# Side-Chain Chemistry at a Mixed Helix-and-Loop Site on ModC

## The chemical problem

The target is the ABC transporter domain of ModC, the molybdenum import ATP-binding protein of *Vibrio cholerae* serotype O1. The binder is a nanobody. Its site on the target is chemically mixed: greasy and aromatic side chains lie among lysines, arginines and glutamates, across several helices and a loop. A binder must therefore fill nonpolar surface while placing its own charges with care. All structures and all effects on binding described here are computed with a structure prediction model; none is measured.

Target sequence: MSEVILQLQKRLGETQLDVDLRLPAVGICAIFGRSGAGKTSLINLISGLTTPDVGEIHLAGRTLFSSSQGIQLPIEQRKIGYVFQDARLFPHYTVRGNLNYGVTDADPEYFASVTRLLALEPLLVRYPRDLSGGEKQRVAIGRALLSKPDLLLMDEPLASLDMPRKKEVMPFLENLAQHFRLPILYVSHSMQEILRLADHLVVLEQGKVLSAGPIEQVWSSKAMRPWQSFS

Starting nanobody sequence: QVQLQESGGGLVQPGGSLRLSCAASGSTISGNYIGWYRQAPGKQREPVAISFPNGKEGYAEPVKGRFTISRDNAQNKVYLQMNSLKPEDTAVYYCWLFDKEEFELSWGQGTQVTVSS

A model of the two together, with the target as the first chain:
Amino acid sequence: MSEVILQLQKRLGETQLDVDLRLPAVGICAIFGRSGAGKTSLINLISGLTTPDVGEIHLAGRTLFSSSQGIQLPIEQRKIGYVFQDARLFPHYTVRGNLNYGVTDADPEYFASVTRLLALEPLLVRYPRDLSGGEKQRVAIGRALLSKPDLLLMDEPLASLDMPRKKEVMPFLENLAQHFRLPILYVSHSMQEILRLADHLVVLEQGKVLSAGPIEQVWSSKAMRPWQSFS
Amino acid sequence: QVQLQESGGGLVQPGGSLRLSCAASGSTISGNYIGWYRQAPGKQREPVAISFPNGKEGYAEPVKGRFTISRDNAQNKVYLQMNSLKPEDTAVYYCWLFDKEEFELSWGQGTQVTVSS
């Protein structure tokens, strides 16, 4: 299994994003930091929504971007699933319609696997307006998985949910990376989510990596100090 | 209601040792995350050590090689053995527990450790 390799620089106004990371090929890697640290900018660069000034992005043995080789894959060729904070479901499609959006090659066995894992089977005929926030997020995750990605990007996927809804979704997230054998980059500012979900942790501040590594190593690092005061 | 009670703090000379204890009730330490933080006067609270459910341990750089976290699941206690103590280790030490099924983080009251010559 190939690592996820991120070596890139990007000017963000007065701040410089400057990242040199080598992340596990399977598992949840949390990207953690304050608002404005560059978290969303980083996952936008990986997805191809924006372009690095210089560097390399490698995923699953493929080069997505290389300034030295002149490579920049279009978004549709990157094989990246992106889960947004607000789910962004199409309101006029059923759950089934949303799950199949953009699927070109039907795979009924894989569809059944995804819907079973995410407990979506009873929801398939419903529309987004009939869903709880937690149900909407499970549908969004399912839609991303059904594109058969090499990487999932999740941008604060639980941030708009109250605690009961977070508890509903968390068991589904815990098992995704291992069940589907893929890396997940999970953007969050919640310590409790990080502790429950992450195998690997990256702490960003003002575009720089303060610490990165296995969760047990980074959790006790100086970089985590400001984030571990709860009340 | 989860409750965490620290003990074992005190005054010690540089180079000395202390063993902190944290007794948990209302939740089991087995299968959960448990650890230690400290807060020196005028400073932010900082991590010291963590014990993960899978048996892995994490230590802050200033304490690596000097401090050891351990568990006693039968008594529902966690310990912090602190060796080769330095004046910069002076702080209030807090036990914490994260119950992963309840998604709930709990803190103890803290115990004072003072290292002075």
């Amino acid at each position: 299994m190939s690592e996820v390799i991120l070596q890139l620089q990007k000017r963000l106004g007065e701040t410089q994003l400057d990242v040199d990371l080598r992340l596990p090929a399977v598992g949840i890697c949390a990207i953690f930091g304050r608002s404005g640290a560059g978290k969303t900018s980083l996952i936008n660069l990986i997805s191809g929504l924006t372009t690095p000034d210089v560097g390399e992005i490698h995923l699953a043995g493929r080069t997505l971007f290389s300034s030295s080789q002149g490579i920049q894959l279009p978004i549709e060729q990157r094989k990246i699933g992106y889960v947004f904070q607000d789910a962004r479901l199409f309101p006029h499609y059923t759950v089934r319609g949303n799950l199949n959006y953009g699927v070109t090659d039907a795979d009924p066995e894989y569809f059944a696997s995804v819907t079973r894992l995410l407990a979506l089977e009873p929801l398939l005929v419903r529309y987004p307006r009939d869903l709880s926030g937690g149900e909407k997020q499970r549908v969004a995750i399912g839609r991303a998985l059904l594109s058969k990605p090499d990487l999932l990007l999740m941008d604060e996927p639980l941030a708009s949910l109250d605690m009961p809804r977070k508890k509903e979704v968390m068991p589904f997230l815990e098992n995704l990376a291992q069940h589907f054998r893929l890396p997940i980059l999970y953007v969050s500012h919640s310590m409790q989510e990080i502790l429950r979900l992450a195998d690997h942790l990256v702490v960003l501040e003002q575009g720089k990596v303060l610490s990165a590594g296995p969760i047990e190593q980074v959790w006790s690092s100086k970089a985590m100090r400001p984030w571990q005061s709860f009340s | 209601q989860v409750q965490l009670q620290e003990s074992g703090g005190g005054l010690v000379q540089p180079g000395g040792s202390l063993r902190l204890s944290c007794a948990a009730s209302g939740s089991t330490i087995s299968g959960n995350y448990i650890g230690w933080y400290r807060q020196a006067p005028g400073k932010q609270r900082e991590p010291v050590a963590i014990s993960f459910p899978n048996g892995k341990e994490g230590y802050a750089e200033p304490v690596k090689g000097r401090f050891t976290i351990s568990r006693d699941n039968a008594q529902n206690k966690v310990y912090l053995q602190m060796n080769s103590l330095k004046p910069e280790d002076t702080a209030v030490y807090y036990c914490w527990l994260f119950d992963k099924e309840e998604f709930e983080l709990s803190w103890g009251q803290g115990t004072q450790v003072t290292v002075s010559s």

Residues are numbered sequentially along each chain. In the starting model, the nanobody's CDR3 supplies much of the contact. Its Phe98 lies against target Gln192, Leu195 and Arg196, Phe103 reaches target Met163 and Met170, and Glu102 pairs with target Lys167. CDR2 faces target Glu216, while Tyr33 of CDR1 meets target Leu195.

## The centre of CDR3 and its acidic neighbour

The first variant carries F98E in the middle of CDR3. Carrying F98E, the complex with the target appears far less stable in the model than the parent sequence, which is retained. The parent phenylalanine covers target Gln192, Leu195 and Arg196, whereas the glutamate cannot be placed with confidence. A likely reason is that a charged, non-aromatic side chain is a poor substitute for a ring against Leu195, even with an arginine nearby.

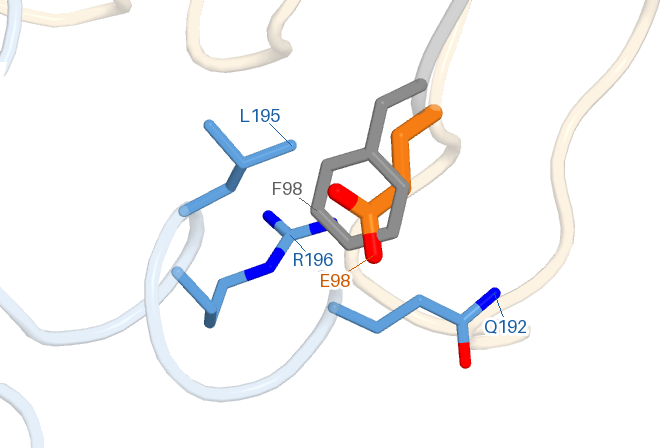
Substitution F98E, with the old side chain in gray, the new one in orange and target residues Gln192, Leu195 and Arg196 in blue. Throughout, dashed lines are the polar contacts of just the one model drawn; only those that persist from model to model count as bonds in the text.

Here E102Y, further along CDR3, is examined. Predicted binding to the target is diminished by it, and the substitution is not kept. Glu102 of the binder forms a salt bridge with target Lys167 and also a hydrogen bond to it through its backbone. Tyrosine retains only the backbone bond. The lost charge pairing may contribute to the decline, although the contacts alone do not prove it.

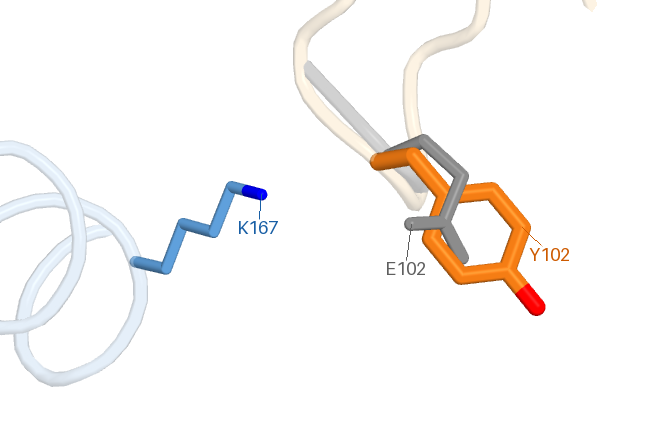
Substitution E102Y, drawn with target residue Lys167.

## The CDR2 edge and the CDR3 core

The next variant places a long, basic side chain at the CDR2 edge through G58K. Following G58K, this binder is predicted to bind the target about as tightly as the parent sequence, which stays in place. Gly58 offers target Ser220 a backbone hydrogen bond. Lys58 gives that up and lies against target Glu216 instead, while Pro47 of the binder gains contact with target Gln228. The new contacts plausibly offset the lost bond.

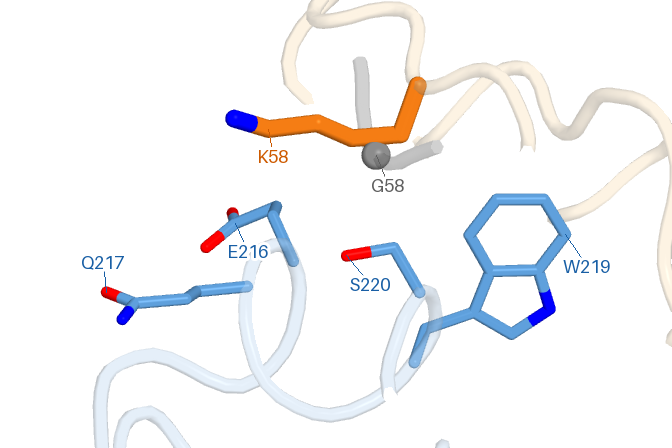
Substitution G58K, drawn with target residues Glu216, Gln217, Trp219 and Ser220.

Two substitutions then arrive together: F52Y in CDR2 and F98I in CDR3. With this pair, the binder appears in the model to bind the target far less tightly, and neither is carried forward. Phe52 packs against target Ile215 and Glu216, and Phe98 against Gln192, Leu195 and Arg196. Neither replacement side chain is positioned reliably. Isoleucine is nonpolar but lacks an aromatic ring, which may matter at position 98; the pair cannot show how the loss divides between the two sites.

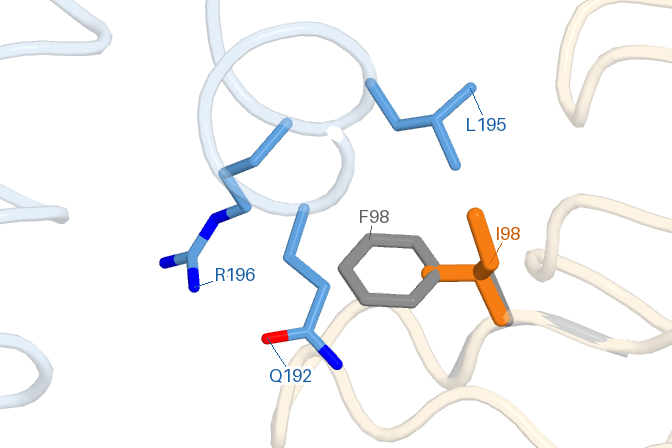
Substitution F98I, with the variant laid onto the earlier design's pose and target residues Gln192, Leu195 and Arg196 drawn.

## Along CDR3, from the aromatic centre to its flanks

Leu105 lies near the end of CDR3, against target Phe230, and the next variant tests L105K. Carrying L105K, the complex with the target is predicted to be less stable than the parent sequence, so leucine remains. The lysine still touches Phe230 and adds target Ser231, and binder Pro47 gains Gln228. These contacts do not explain the decline, since nothing recorded is lost.

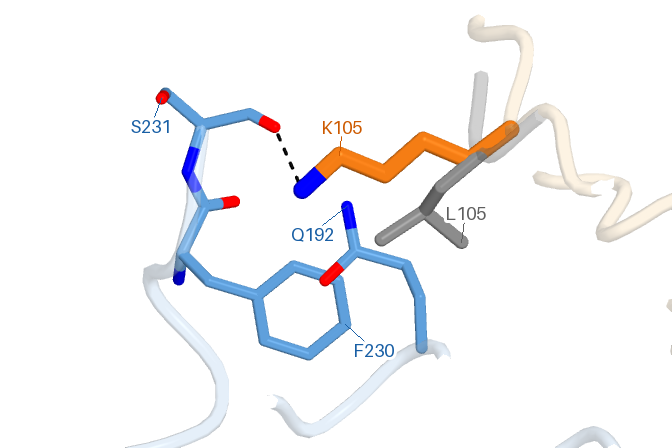
Substitution L105K, drawn with target residues Gln192, Phe230 and Ser231.

Here F98L is examined, a change from one nonpolar side chain to another. Predicted binding to the target is greatly diminished by it, and Phe98 is kept. Leu98 holds on to target Gln192 and Leu195 but loses Arg196. Nearby, binder Trp96 loses its contact with target Leu195, while binder Phe52 gains one there. Leucine's smaller, non-aromatic side chain probably covers this patch less completely.

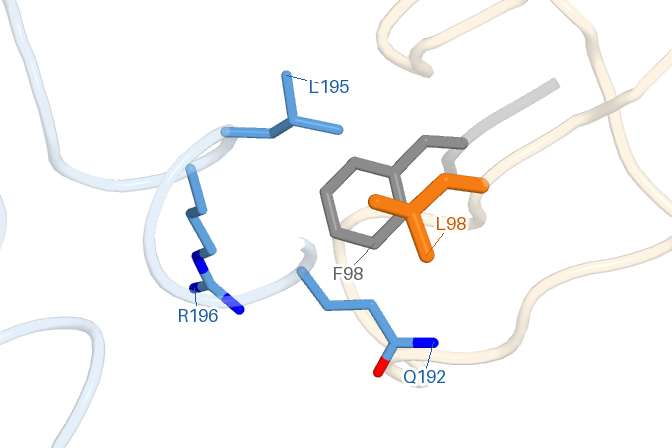
Substitution F98L, drawn with target residues Gln192, Leu195 and Arg196.

Another pair combines G58S in CDR2 with F98T in CDR3. Following G58S and F98T, this binder is predicted to bind the target far less tightly, and the parent sequence is unchanged. The backbone bond from Gly58 to target Ser220 and the ring contacts of Phe98 both disappear, with neither new side chain confidently placed. Threonine is small and polar, a plausible handicap where Phe98 covers Leu195, but the paired design does not isolate either effect.

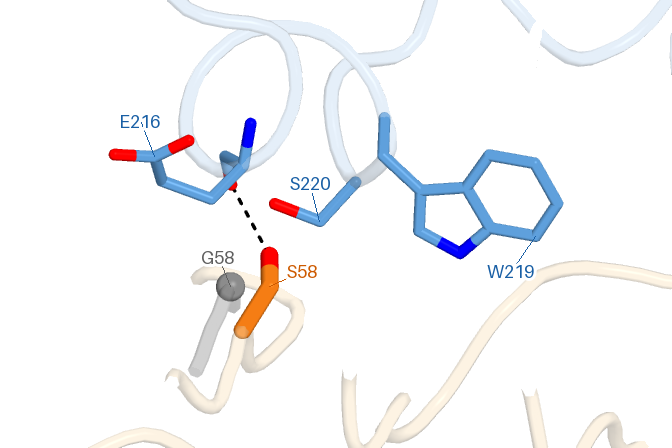
Substitution G58S, drawn with target residues Glu216, Trp219 and Ser220.

Position 105 returns with an acidic side chain, L105D. With L105D, the binder appears in the model to bind the target just as tightly as the parent sequence, and it is not adopted. Asp105 still lies against target Phe230. Elsewhere, binder Lys100 gains a salt bridge with target Glu174 but comes close to the like-charged Arg196; binder Ile50 loses Trp219, and Phe98 loses Arg196. The mixture of gains and losses may roughly cancel.

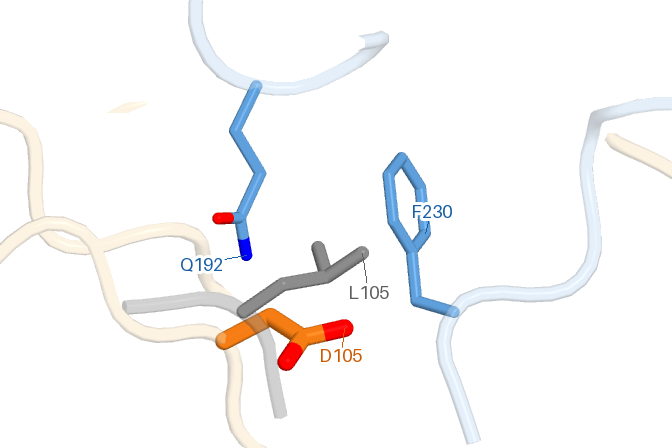
Substitution L105D, drawn with target residues Gln192 and Phe230.

The next variant reverses a charge in CDR3 with K100E. Carrying K100E, the complex with the target appears less stable in the model than the parent sequence, which again stands. The backbone hydrogen bond to target Arg196 survives, and Glu100 also packs against that arginine. However, the new acid sits near target Glu174, and repulsion between like charges may outweigh the benefit of approaching Arg196.

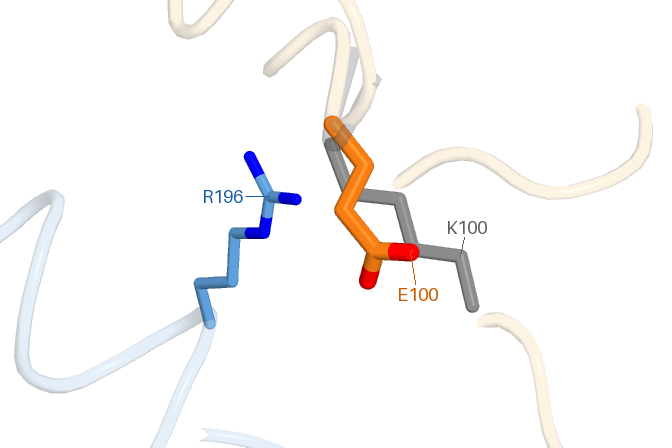
Substitution K100E, drawn with target residue Arg196.

## CDR1 and CDR2 around Leu195 and Glu216

Here Y33H in CDR1 and K56T in CDR2 are examined together. Predicted binding to the target is enhanced by the pair, and both substitutions enter the parent sequence. His33 preserves what Tyr33 does: its side chain hydrogen-bonds to the backbone of target Leu195 and packs against that residue. Thr56 still touches target Glu216 but no longer forms the salt bridge that Lys56 makes. Binder Lys100 now pairs with target Glu174, though close to Arg196, and Pro47 reaches Gln228. These new contacts may compensate for the lost bridge, but the gain cannot be assigned to either substitution.

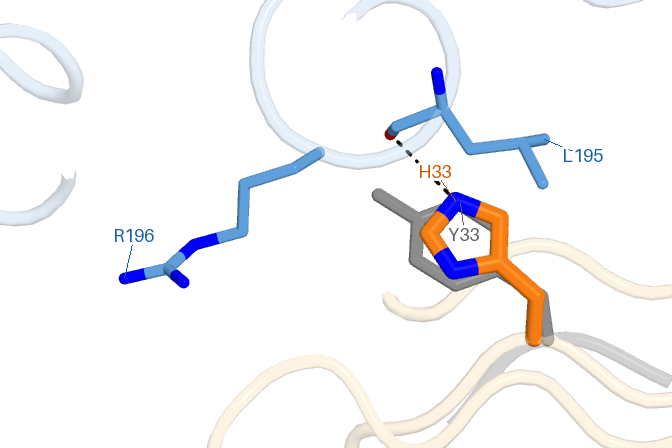
Substitution Y33H, drawn with target residues Leu195 and Arg196.

On this new parent, position 58 is revisited with G58T. Following G58T, this binder is predicted to bind the target more tightly, and the threonine is carried forward. Gly58 only grazes target Glu216 and Ser220 in the parent model; Thr58 packs against the first and hydrogen-bonds to the second. Binder Asn54 also gains a hydrogen bond to Glu216, while some framework contacts are lost. A compact side chain that offers both bulk and a hydroxyl group plausibly suits this edge.

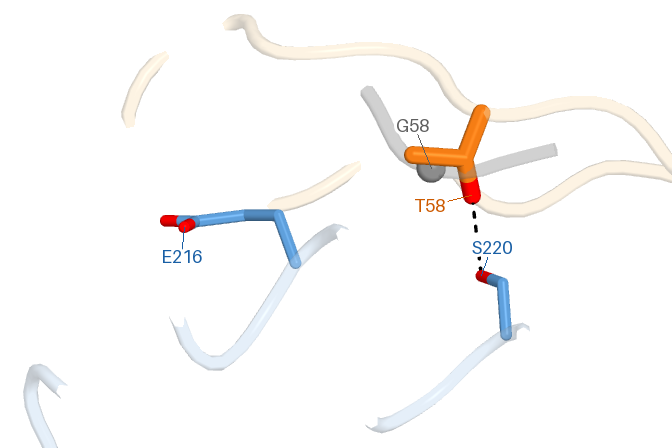
Substitution G58T, drawn with target residues Glu216 and Ser220.

## CDR3 against Leu195 and Lys167

The centre of CDR3 is tested once more, now with F98V. With F98V, the binder appears in the model to bind the target far less tightly, and phenylalanine stays. Its contacts with target Gln192, Leu195 and Arg196 give way to a valine whose position is uncertain. Valine is nonpolar but small and without a ring, so it probably leaves much of this surface uncovered.

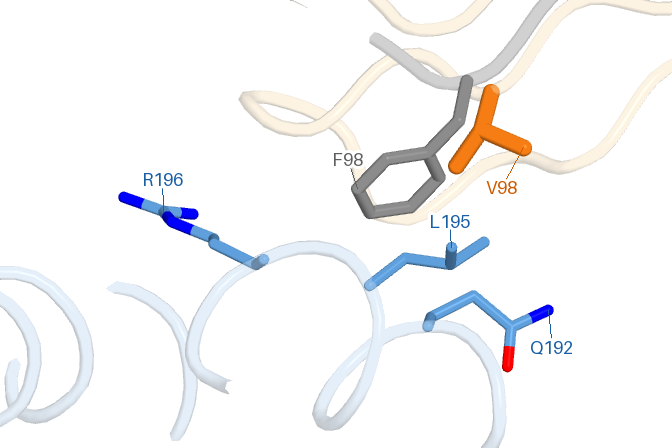
Substitution F98V, drawn with target residues Gln192, Leu195 and Arg196.

At position 102, E102R replaces an acid with a base. Carrying E102R, the complex with the target is predicted to be about as stable as the parent sequence, and Glu102 is retained. Arg102 loses the salt bridge with target Lys167 but keeps the backbone hydrogen bond. The contacts do not explain why this is tolerated when E102Y, tested on an earlier parent, is not; losing the salt bridge is evidently not decisive by itself in these predictions.

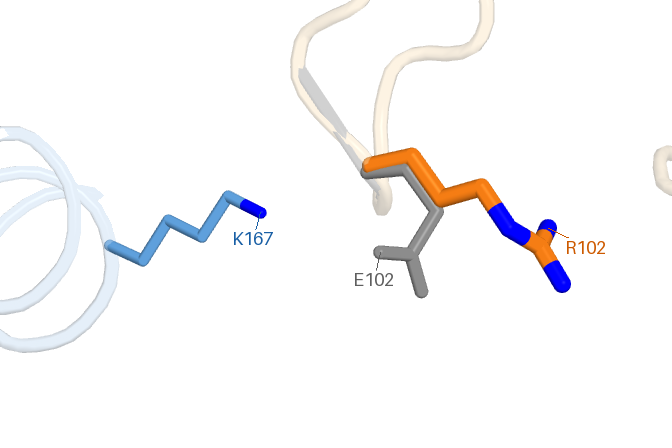
Substitution E102R, drawn with target residue Lys167.

## From CDR2 across CDR3 to CDR1

Here N54S, in CDR2, is examined. Predicted binding to the target is essentially unaffected by it, and asparagine remains in the parent. Both side chains hydrogen-bond to target Glu216, which probably accounts for much of the similarity. Among the framework residues, Arg45 loses its backbone bond to target Ser229 and Glu46 its salt bridge with Arg225, while Pro47 gains contact with Arg225.

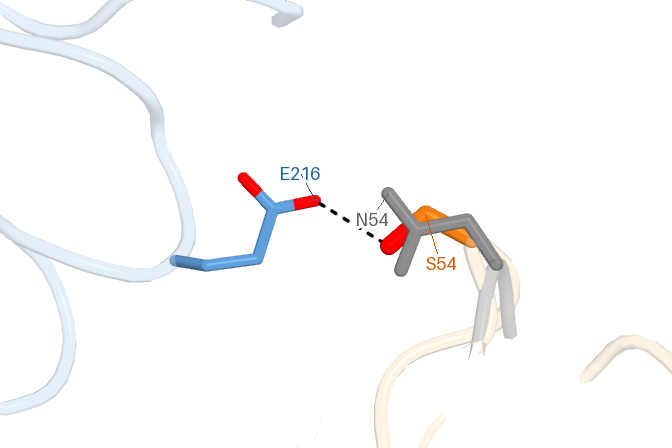
Substitution N54S, drawn with target residue Glu216.

Attention then moves to the methionine-lined pocket beneath CDR3, with F103M. Following F103M, this binder is predicted to bind the target more tightly, and methionine joins the parent sequence. Met103 touches the same target residues as Phe103: Met163, Met170, Gln192, Glu193 and Arg196. Several neighbouring contacts are lost, including the backbone bond from Glu102 to Lys167. The contact list therefore does not explain the gain; methionine's flexible, nonpolar chain may simply fit this surface better.

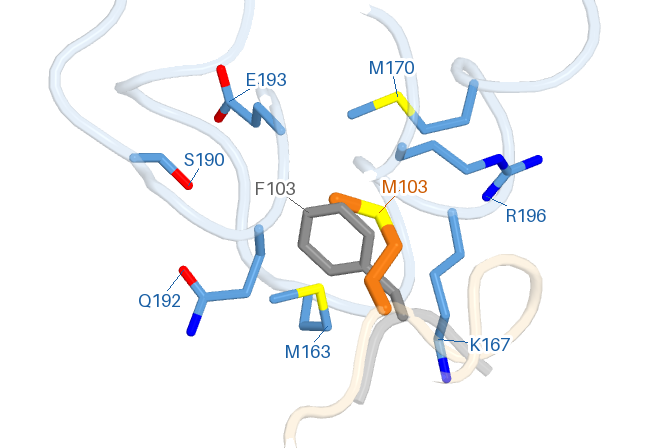
Substitution F103M, drawn with target residues Met163, Lys167, Met170, Ser190, Gln192, Glu193 and Arg196.

The CDR1 position is then examined alone by restoring tyrosine, H33Y. With H33Y, the binder appears in the model to bind the target just as tightly, and His33 is retained. Either side chain hydrogen-bonds to the backbone of target Leu195 and packs against it, a shared role that likely explains the close result. The contact between binder Thr58 and target Glu216 is lost, without a clear predicted cost.

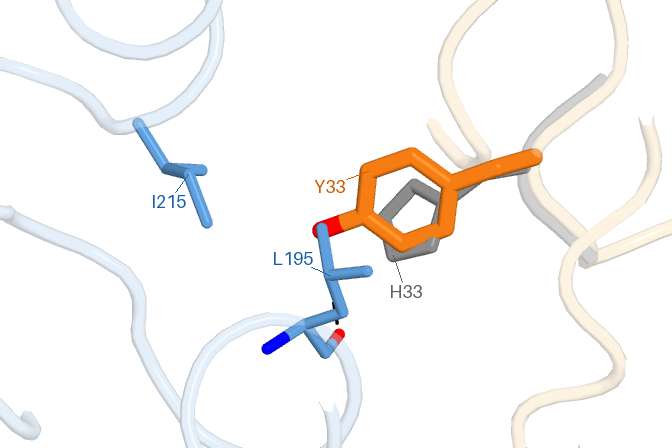
Substitution H33Y, drawn with target residues Leu195 and Ile215.

The best design overall is thus the parent sequence carrying Y33H, K56T, G58T and F103M. It is predicted to bind far more tightly than the starting nanobody, with a confidently modelled interface.

Final nanobody sequence: QVQLQESGGGLVQPGGSLRLSCAASGSTISGNHIGWYRQAPGKQREPVAISFPNGTETYAEPVKGRFTISRDNAQNKVYLQMNSLKPEDTAVYYCWLFDKEEMELSWGQGTQVTVSS

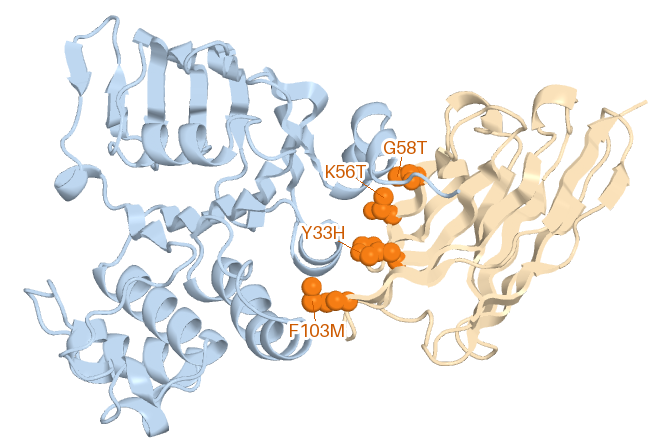
The whole final complex, with the target in pale blue, the binder in pale orange and the side chains that differ from the start as orange spheres.

## What this target wants from a binder

The predictions favor a large aromatic side chain at binder position 98, over target Gln192, Leu195 and Arg196. Glutamate, leucine and valine each bring a large predicted loss there on their own, and isoleucine and threonine do so in company with other changes. Beside it, position 103 favors a flexible nonpolar side chain, with methionine preferred to phenylalanine against target Met163 and Met170.

Around target Glu216 and Ser220, the predictions favor compact side chains that can hydrogen-bond. Threonine at position 58 is the clearest case; lysine there brings no gain, and serine is seen only alongside the damaging F98T. Asparagine and serine serve about equally at position 54. Threonine at position 56 belongs to a favorable pair, so its own share remains uncertain. At position 33, histidine and tyrosine are nearly interchangeable, provided the link to Leu195 is kept.

Charge needs local judgement. An acid at position 100 is best avoided near target Glu174. At position 105, lysine is disfavored while aspartate is tolerated, so leucine remains a sound choice against Phe230. At position 102, glutamate can pair with Lys167 and tyrosine is disfavored, yet the tolerance of arginine cautions against treating that salt bridge as essential.